The target was bacterial leucyl/phenylalanyl-tRNA--protein transferase.

Target sequence: MEGTITPFDLLDIYKQGFFPMAEHREDKEFQFYAPHTRALLPIKDLHIPKRLKRKMHHVAYDMRIDTAFADVIHHCANVQRSKESNTWINDRIIALFIQLHEMGVAHSVETWRDGKLIGGLYGLTLGSTFCGESMFSIETDASKVALVTLTKHLDKQGFKLLDSQFRNPHLDQFGLYEIPQEEYVEMMQAGLRDKVSF

Starting binder sequence: MEILKFSEVSREELRKMSFDEIIELKEKIRGKPFSEKQKERKKKFLEKHFGSKNPEDRDFELFEVKDEEGEVIGFAIEDRRKPR

The two are predicted to dock like this:
């Protein structure tokens, strides 16, 4: 029988600077990863391309937080099926994140239009750090709109770090930067005691 | 739960091991063999993230993850490669 981890065990792993990576959706053992450099996004100084700014002013997006977390994480899990990409999320990890959401630790930022969920992202909180896990877009730019909404929300709430784990060229346009993994862990752990609410 | 470095192999020794040897080491630590499908998936994962036929091009640490009863329930990898 494969061992079992709790939502608290998963948080403890994140607090040590690791995050889960599934080798295959059917894997029964947990695989965790810590990179040599940690990718972050700026919260206060997020670069928003002019094209995206104009689109956000023109399109009547309905931005919601925590109204469809399960739909968001399932959409994210289904997006990644290209032969050149790993699936980061298996069914066991999905179940753990849904539990973390019920505990008020994991959150979704959702892009809705005409009553339909068209994009979003999810992640979890560690004190004043938000670990952005994955995003999806059904309509072009919908996940990027969710990212901009997330960062404005994080700034308002007093968050200090927005974690992106790995360098993602898709996110370079927003001002993604890297720091040594050890420095990330030190900063994140210092923020664990901060009284910040998502 | 505990995340523990492999005590029986050094970081330098890991750099010299083939991916097949690393998978065999994980079998020894977990106390039972992987299926052929599991071995194939693990090898593809290692090739993708550490993808070199030359072991000296990689630098990582391996950890075992144990539950409260001391049972190995998984593994962790820390990538120690520095930018050039």
């Amino acid at each position: 029988m494969e061992g079992t981890i709790t939502p608290f065990d998963l948080l403890d792993i994140y607090k040590q600077g690791f995050f889960p990576m599934a080798e295959h959706r059917e894997d029964k053992e947990f695989q965790f990863y810590a990179p040599h450099t940690r990718a972050l996004l700026p919260i206060k100084d997020l670069h928003i391309p002019k094209r995206l700014k104009r689109k956000m002013h023109h399109v009547a997006y309905d931005m919601r937080i925590d109204t469809a977390f399960a739909d968001v994480i399932h959409h994210c899990a289904n997006v990644q099926r290209s032969k050149e990409s790993n699936t980061w999320i298996n069914d066991r990890i999905i179940a753990l994140f849904i539990q973390l959401h019920e505990m008020g630790v994991a959150h979704s930022v959702e892009t809705w239009r005409d009553g339909k969920l068209i994009g979003g992202l999810y992640g979890l909180t560690l004190g004043s750090t938000f670990c952005g896990e994955s995003m999806f877009s059904i309509e072009t730019d919908a996940s990027k709109v969710a990212l901009v909404t997330l960062t404005k929300h994080l700034d308002k709430q007093g968050f200090k770090l927005l974690d992106s784990q790995f360098r993602n060229p898709h996110l370079d346009q927003f001002g993604l930067y890297e720091i040594p993994q050890e420095e990330y862990v030190e900063m994140m752990q210092a923020g664990l005691r901060d009284k910040v609410s998502f | 739960m505990e995340i523990l470095k492999f005590s029986e192999v050094s970081r330098e020794e890991l750099r010299k091991m083939s991916f097949d040897e690393i998978i065999e080491l994980k079998e020894k630590i977990r106390g039972k063999p992987f299926s052929e499908k599991q071995k194939e998936r693990k090898k593809k994962f290692l090739e993708k993230h550490f993808g070199s036929k030359n072991p000296e091009d990689r630098d990582f640490e391996l950890f075992e993850v144990k539950d409260e009863e001391g049972e190995v329930i998984g593994f962790a990898i820390e990538d120690r490669r520095k930018p050039r």

All structures and binding outcomes described here were predicted by computation, and none was measured in an assay.

## Step 1: Positions 32 and 74

With K32->H + G74->W in place, the binder was predicted to fall far short of the starting design, which remained the baseline. Binder K32, in a loop, had only grazed target E2, and G74, in strand 3, had lain just within reach of target E29 and F30. The variant could not be placed reliably on the target. Tryptophan may have crowded the site where strand 3 paired with the target backbone, although neither substitution was tested alone.

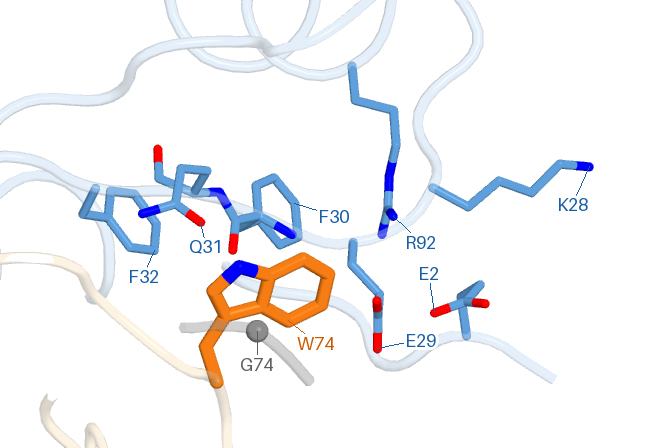
G74->W is laid onto the earlier pose near target E29, F30 and F32, with the old side chain gray, the new one orange and target residues blue. The close-ups each come from a single predicted structure, whose polar contacts are dashed; some don't hold up in repeat predictions, and the text doesn't count them.

## Step 2: Positions 45 and 79

F45->M + D79->Y was likely a setback, and the baseline was kept. In binder helix 3, F45 had rested against target M21 and E23, whereas methionine met target E23 and N86. In strand 3, Y79 preserved the backbone hydrogen bonds to target A34 and H36 but lost the aspartate's hydrogen bond to target Y33 and its contact with P35. The binder also shifted, and new interactions elsewhere, including a salt bridge from its K32 to target E2, evidently did not compensate.

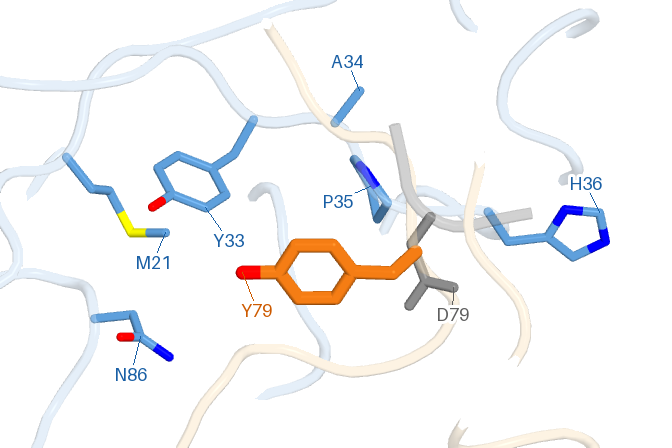
D79->Y is shown with target Y33, A34, P35 and H36.

## Step 3: Positions 63 and 79

When F63->D + D79->S was introduced, predicted binding weakened sharply, and the pair was discarded. Binder F63, in strand 2, had packed against target F18, while D79 had engaged the target from Y33 to H36. No dependable model of the new complex emerged. Placing a carboxylate against an aromatic face is generally unfavorable, and serine may have been too short to reach target Y33, so either change could have contributed.

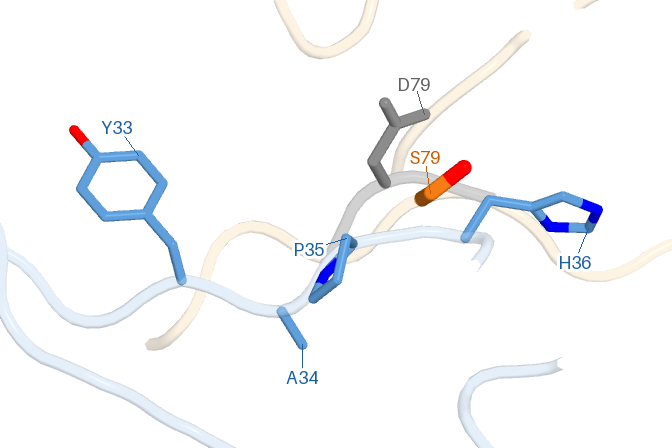
D79->S is shown beside target residues Y33 through H36.

## Step 4: Position 73

With I73->V in place, the binder outperformed the baseline in the prediction and replaced it. Isoleucine in strand 3 had leaned on target G3. Valine instead touched target M1 and made a backbone hydrogen bond with target E2. Elsewhere, the binder's own M1 gained backbone hydrogen bonds to target D12 and Q16, and binder F50 met target Y33. Valine retains the branching that suits a β-strand, and its smaller size plausibly let the target's N-terminus settle alongside.

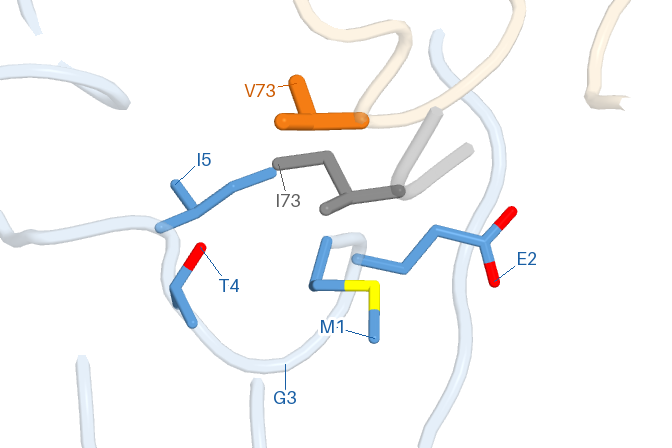
I73->V is shown with target M1, E2 and G3.

## Step 5: Positions 75 and 78

F75->V + E78->D was likely a major setback and was not retained. Binder F75 had formed a backbone hydrogen bond with target F32, and E78 had lain against target A34. Both shorter replacements made only glancing contact. Binder F63 also lost target F18, and D79 lost its hydrogen bond to target Y33. Together these losses suggested a loosening of strand 3, perhaps aided by aspartate's low preference for β-structure.

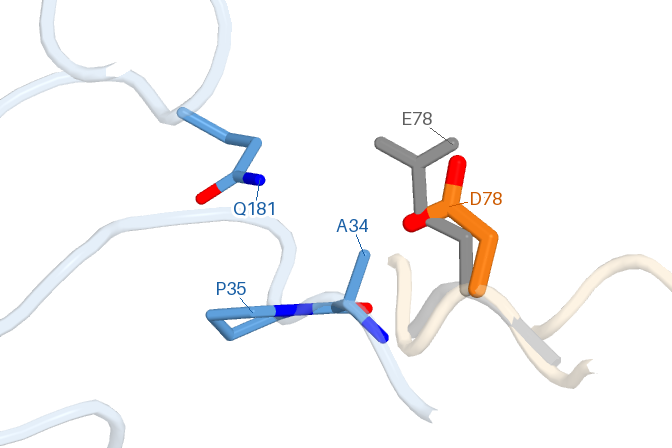
E78->D is shown with target A34, P35 and Q181.

## Step 6: Position 80

When R80->S was introduced, computed binding weakened, so arginine stayed. Both residues, in the binder loop following strand 3, merely brushed target H36. The only interaction lost was a distant one, from the backbone of binder M1 to target Q16. The local contacts did not explain the result.

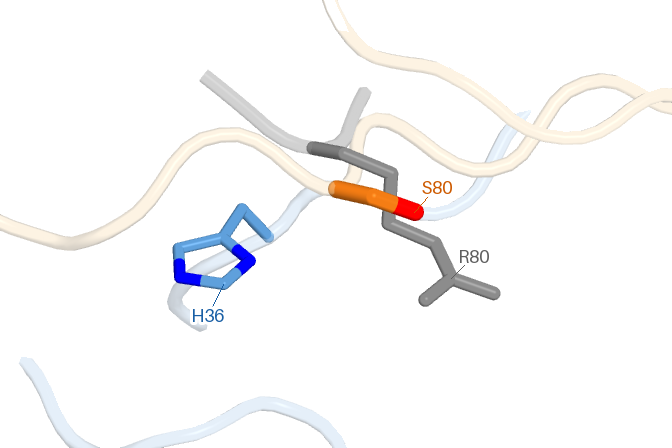
R80->S is shown next to target H36.

## Step 7: Position 77

With I77->L in place, the modelled binder underperformed the baseline and was set aside. Leucine kept the backbone hydrogen bonds from strand 3 to target F32 and A34, as well as the contact with target Q31, but no longer packed against target Y33. Binder F75 gained a contact with target M1. Because leucine and isoleucine are isomers, shape was the probable cause: branching at the β-carbon favors an extended strand and may have fitted better against the tyrosine.

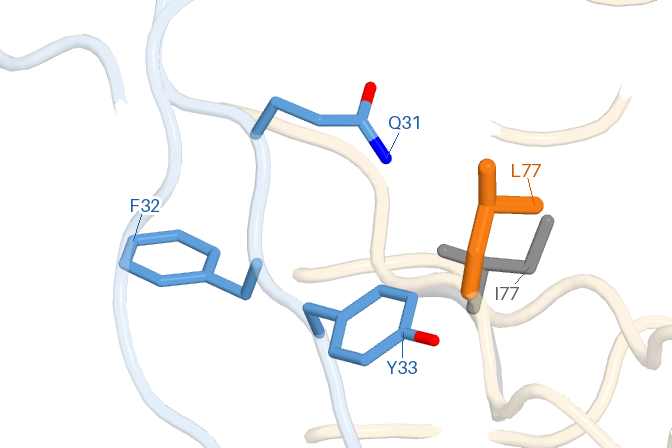
I77->L is shown with target Q31, F32 and Y33.

## Step 8: Positions 75 and 76

F75->Y + A76->L was likely a severe setback, leaving the baseline unchanged. In the middle of binder strand 3, F75 had paired with the backbone of target F32, and the methyl group of A76 had nestled against target F18 and F32. The variant had no convincing bound arrangement. Leucine may have been too large for the space beside those rings, though its effect was not separated from that of the tyrosine.

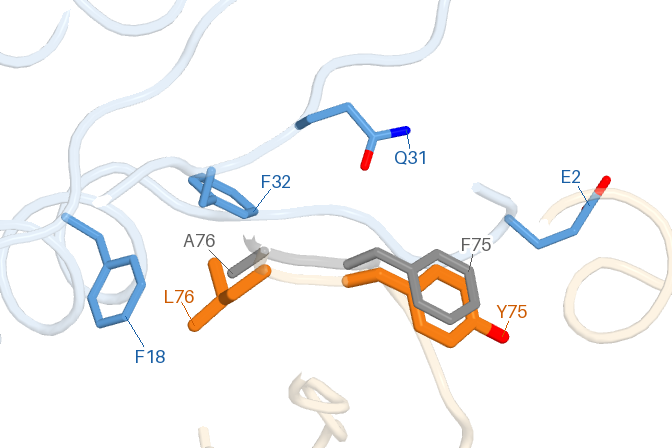
F75->Y + A76->L is shown with target F18, Q31 and F32.

## Step 9: Position 50

When F50->Y was introduced, predicted binding stayed about the same, and the substitution was not adopted. Phenylalanine in binder helix 3 had packed against target Y33, which tyrosine only skimmed. Binder K48 also lost contact with target N86. These helix contacts therefore appeared to contribute little.

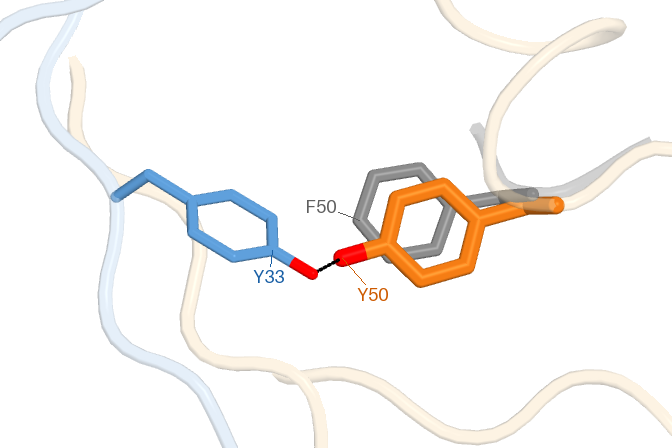
F50->Y is shown beside target Y33.

## Step 10: Position 45

With F45->T in place, the binder was predicted to underperform the baseline, so phenylalanine was kept. Its ring had spanned target M21 and E23 from helix 3, but threonine reached only E23. Nearby, binder R41 lost its salt bridge to target E26 and its contact with D27. Methionine had also failed to reach target M21 in step 2, suggesting that a broad aromatic side chain suited this target loop.

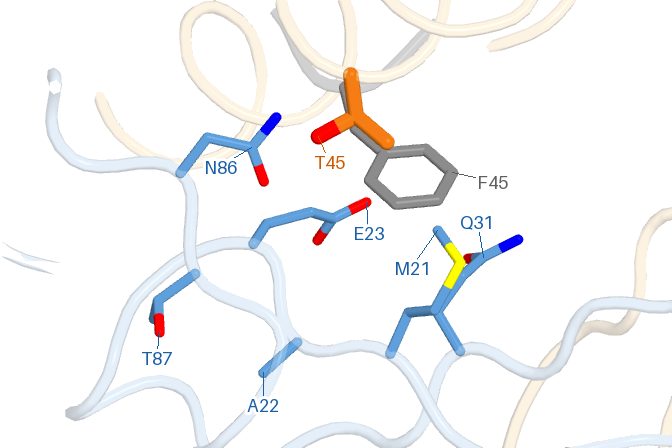
F45->T is shown with target M21, E23 and N86.

## Step 11: Positions 78 and 80

E78->Q + R80->K was likely an improvement, and both substitutions joined V73 in the baseline. In binder strand 3, glutamine maintained the contact with target A34 and added a hydrogen bond to the backbone of target P35. Lysine, like arginine, scarcely reached target H36, while binder R41 lost its salt bridge to target E26. An amide can donate a hydrogen bond where a carboxylate cannot, which offered a plausible explanation, but the gain could be assigned only to the pair.

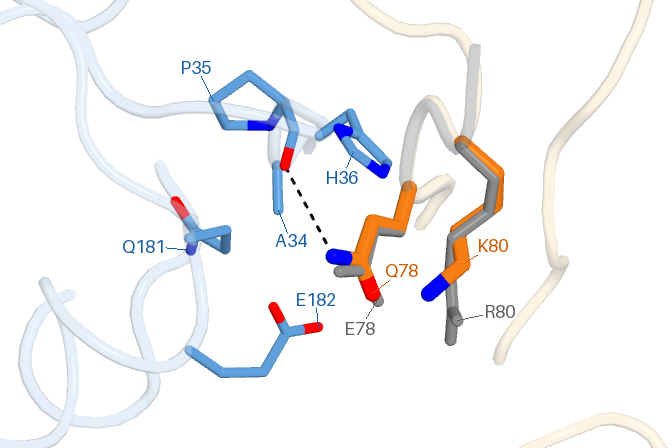
E78->Q + R80->K is shown with target A34, P35 and H36.

## Step 12: Positions 3 and 74

When I3->N + G74->F was introduced, modelled binding weakened greatly, and neither change was kept. Binder I3, in the N-terminal loop, had made a hydrophobic contact with target I13, whereas asparagine only grazed target D12. G74 had lacked a steady partner, but phenylalanine pressed against target G3, I5, F30 and F32. The binder moved, and its V65 lost target F32. As with tryptophan in step 1, a large ring may have displaced the strand, so added contacts need not have meant a better fit.

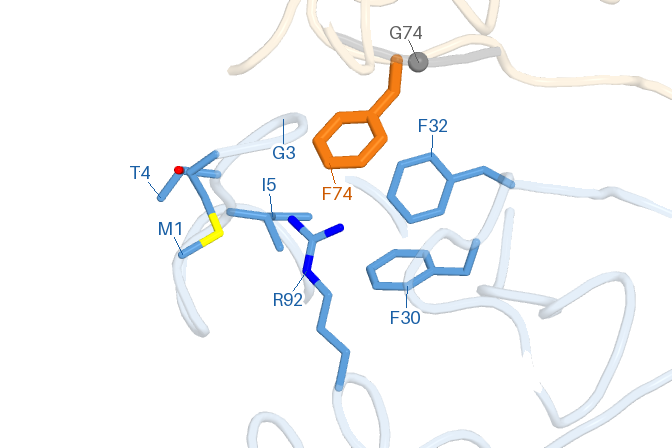
G74->F is shown among target G3, I5, F30 and F32.

## Step 13: Positions 58 and 80

With R58->K + K80->Y in place, the binder was predicted to outperform the baseline, and both loop substitutions were carried forward. Binder position 58 had no persistent target contact before or after, and tyrosine at 80 touched target H36 as lightly as lysine had. Binder F50 lost its contact with target Y33. Nothing in these contacts accounted for the gain or showed which substitution supplied it.

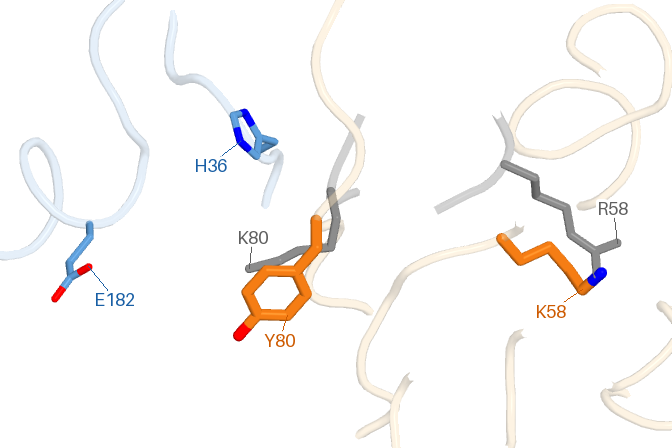
R58->K + K80->Y is shown with target H36 and E182.

## Step 14: Positions 4 and 78

L4->S + Q78->V was likely a large setback and was dropped. Binder L4, in strand 1, had covered target I13, Q16 and F18, but serine found no lasting partner. Valine at 78 still touched target F18 but gave up glutamine's packing against target A34 and its hydrogen bonds to the backbone of A34 and P35. The binder shifted as well. Lost hydrophobic burial and lost hydrogen bonding were both credible causes.

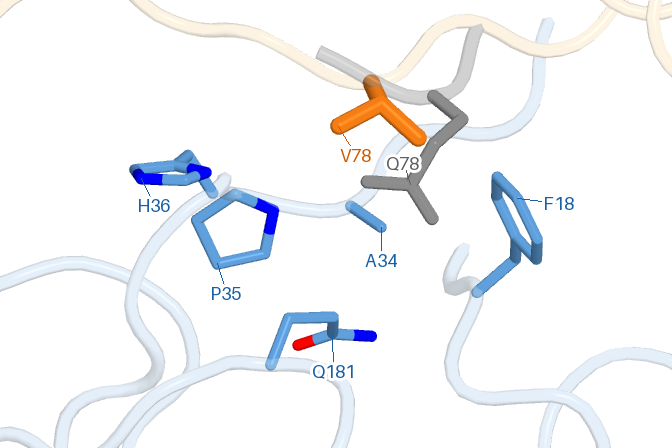
Q78->V is shown with target F18, A34 and P35.

## Step 15: Positions 62 and 75

When L62->M + F75->Y was introduced, predicted binding weakened, and the baseline stood. Neither residue at binder position 62, in strand 2, consistently met the target, and Y75 retained the backbone hydrogen bonds to target F30 and F32. Binder F50 regained target Y33, while I3 lost target D12. These small differences left the decline unexplained.

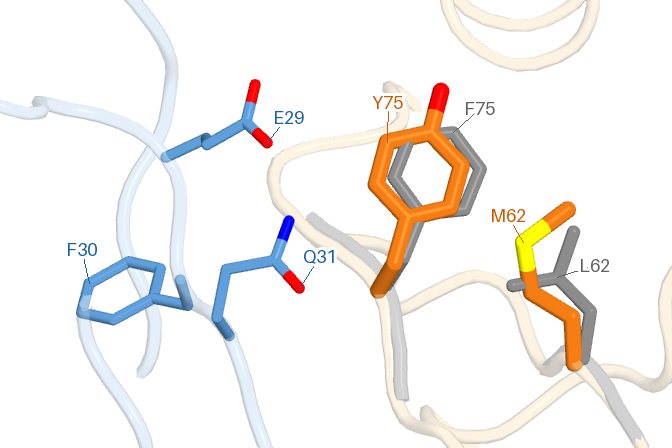
L62->M + F75->Y is shown with target E29, F30 and Q31.

## Step 16: Positions 80 and 81

With Y80->F + R81->M in place, the binder fell far below the baseline in the prediction and was rejected. In the binder's C-terminal loop, phenylalanine sat more firmly against target H36 than tyrosine had, but methionine lost arginine's faint contacts with target Y33 and H36. The binder changed position, separating its I3 from target D9 and D12 and its V73 from target G3. Removing both a hydroxyl and a charge may have altered how the loop sat.

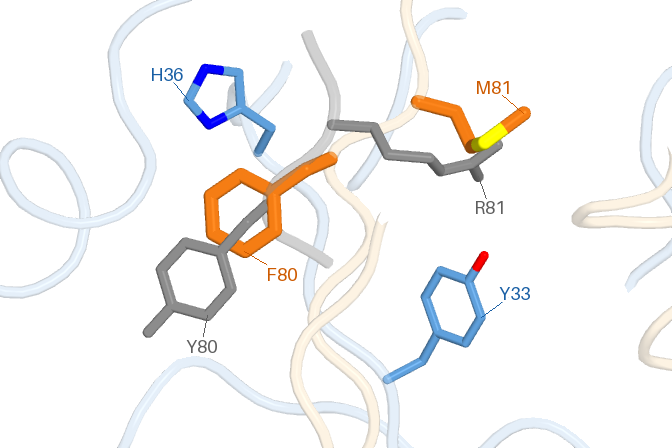
Y80->F + R81->M is shown with target Y33 and H36.

## Step 17: Position 76

A76->I was likely a setback, so alanine remained in strand 3. Isoleucine contacted the same target rings, F18 and F32, but binder I3 lost target D9 and D12, and binder L4 lost target I13. The extra bulk may have pushed the binder's N-terminal segment out of place on the target helix. Such a size limit was consistent with the leucine variant in step 8.

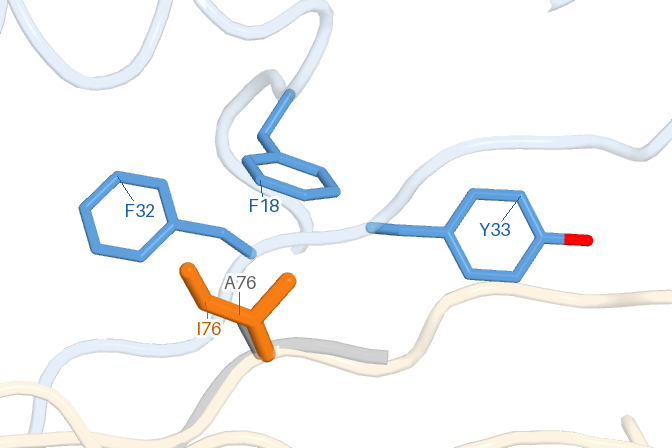
A76->I is shown with target F18, F32 and Y33.

## The resulting design

The best design was the baseline established in step 13. It carried R58->K + I73->V + E78->Q + R80->Y relative to the starting binder and was predicted to bind far better.

Final binder sequence: MEILKFSEVSREELRKMSFDEIIELKEKIRGKPFSEKQKERKKKFLEKHFGSKNPEDKDFELFEVKDEEGEVVGFAIQDYRKPR

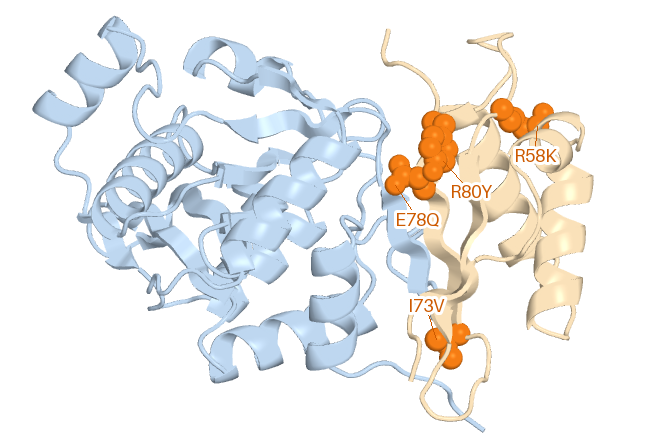
The whole final complex is shown with the target pale blue, the binder pale orange and side chains that differ from the start as orange spheres.

The predictions favored a binder whose strand 3, from V73 to D79, paired its backbone with the target from F30 to H36. Single substitutions gave the clearest preferences along this strand: valine over isoleucine at 73, a small alanine at 76 against target F18 and F32, and β-branched isoleucine at 77 against target Y33. Paired substitutions pointed less certainly to glycine at 74, phenylalanine at 75, a hydrogen-bonding glutamine at 78 and an aspartate at 79 that bonded to target Y33.

Around the strand, the favored design used hydrophobic binder residues I3, L4, F63 and V65 to cover target I13, F18 and F32, and an aromatic F45 to span target M21 and E23. Positively charged binder R30, R41 and K42, which were never varied, formed salt bridges with the acidic target loop containing E23, D27 and E29. Binder K58 and Y80 were favored together, for no evident structural reason.

The predictions disfavored variants with added bulk at binder positions 74 or 76, polar replacements at 3, 4 or 63, smaller side chains at 45 or 78, serine at 80, or a nonpolar pair at 80 and 81, although several of these were seen only alongside another substitution. Overall, they favored side chains that fitted the target without disturbing the backbone pairing.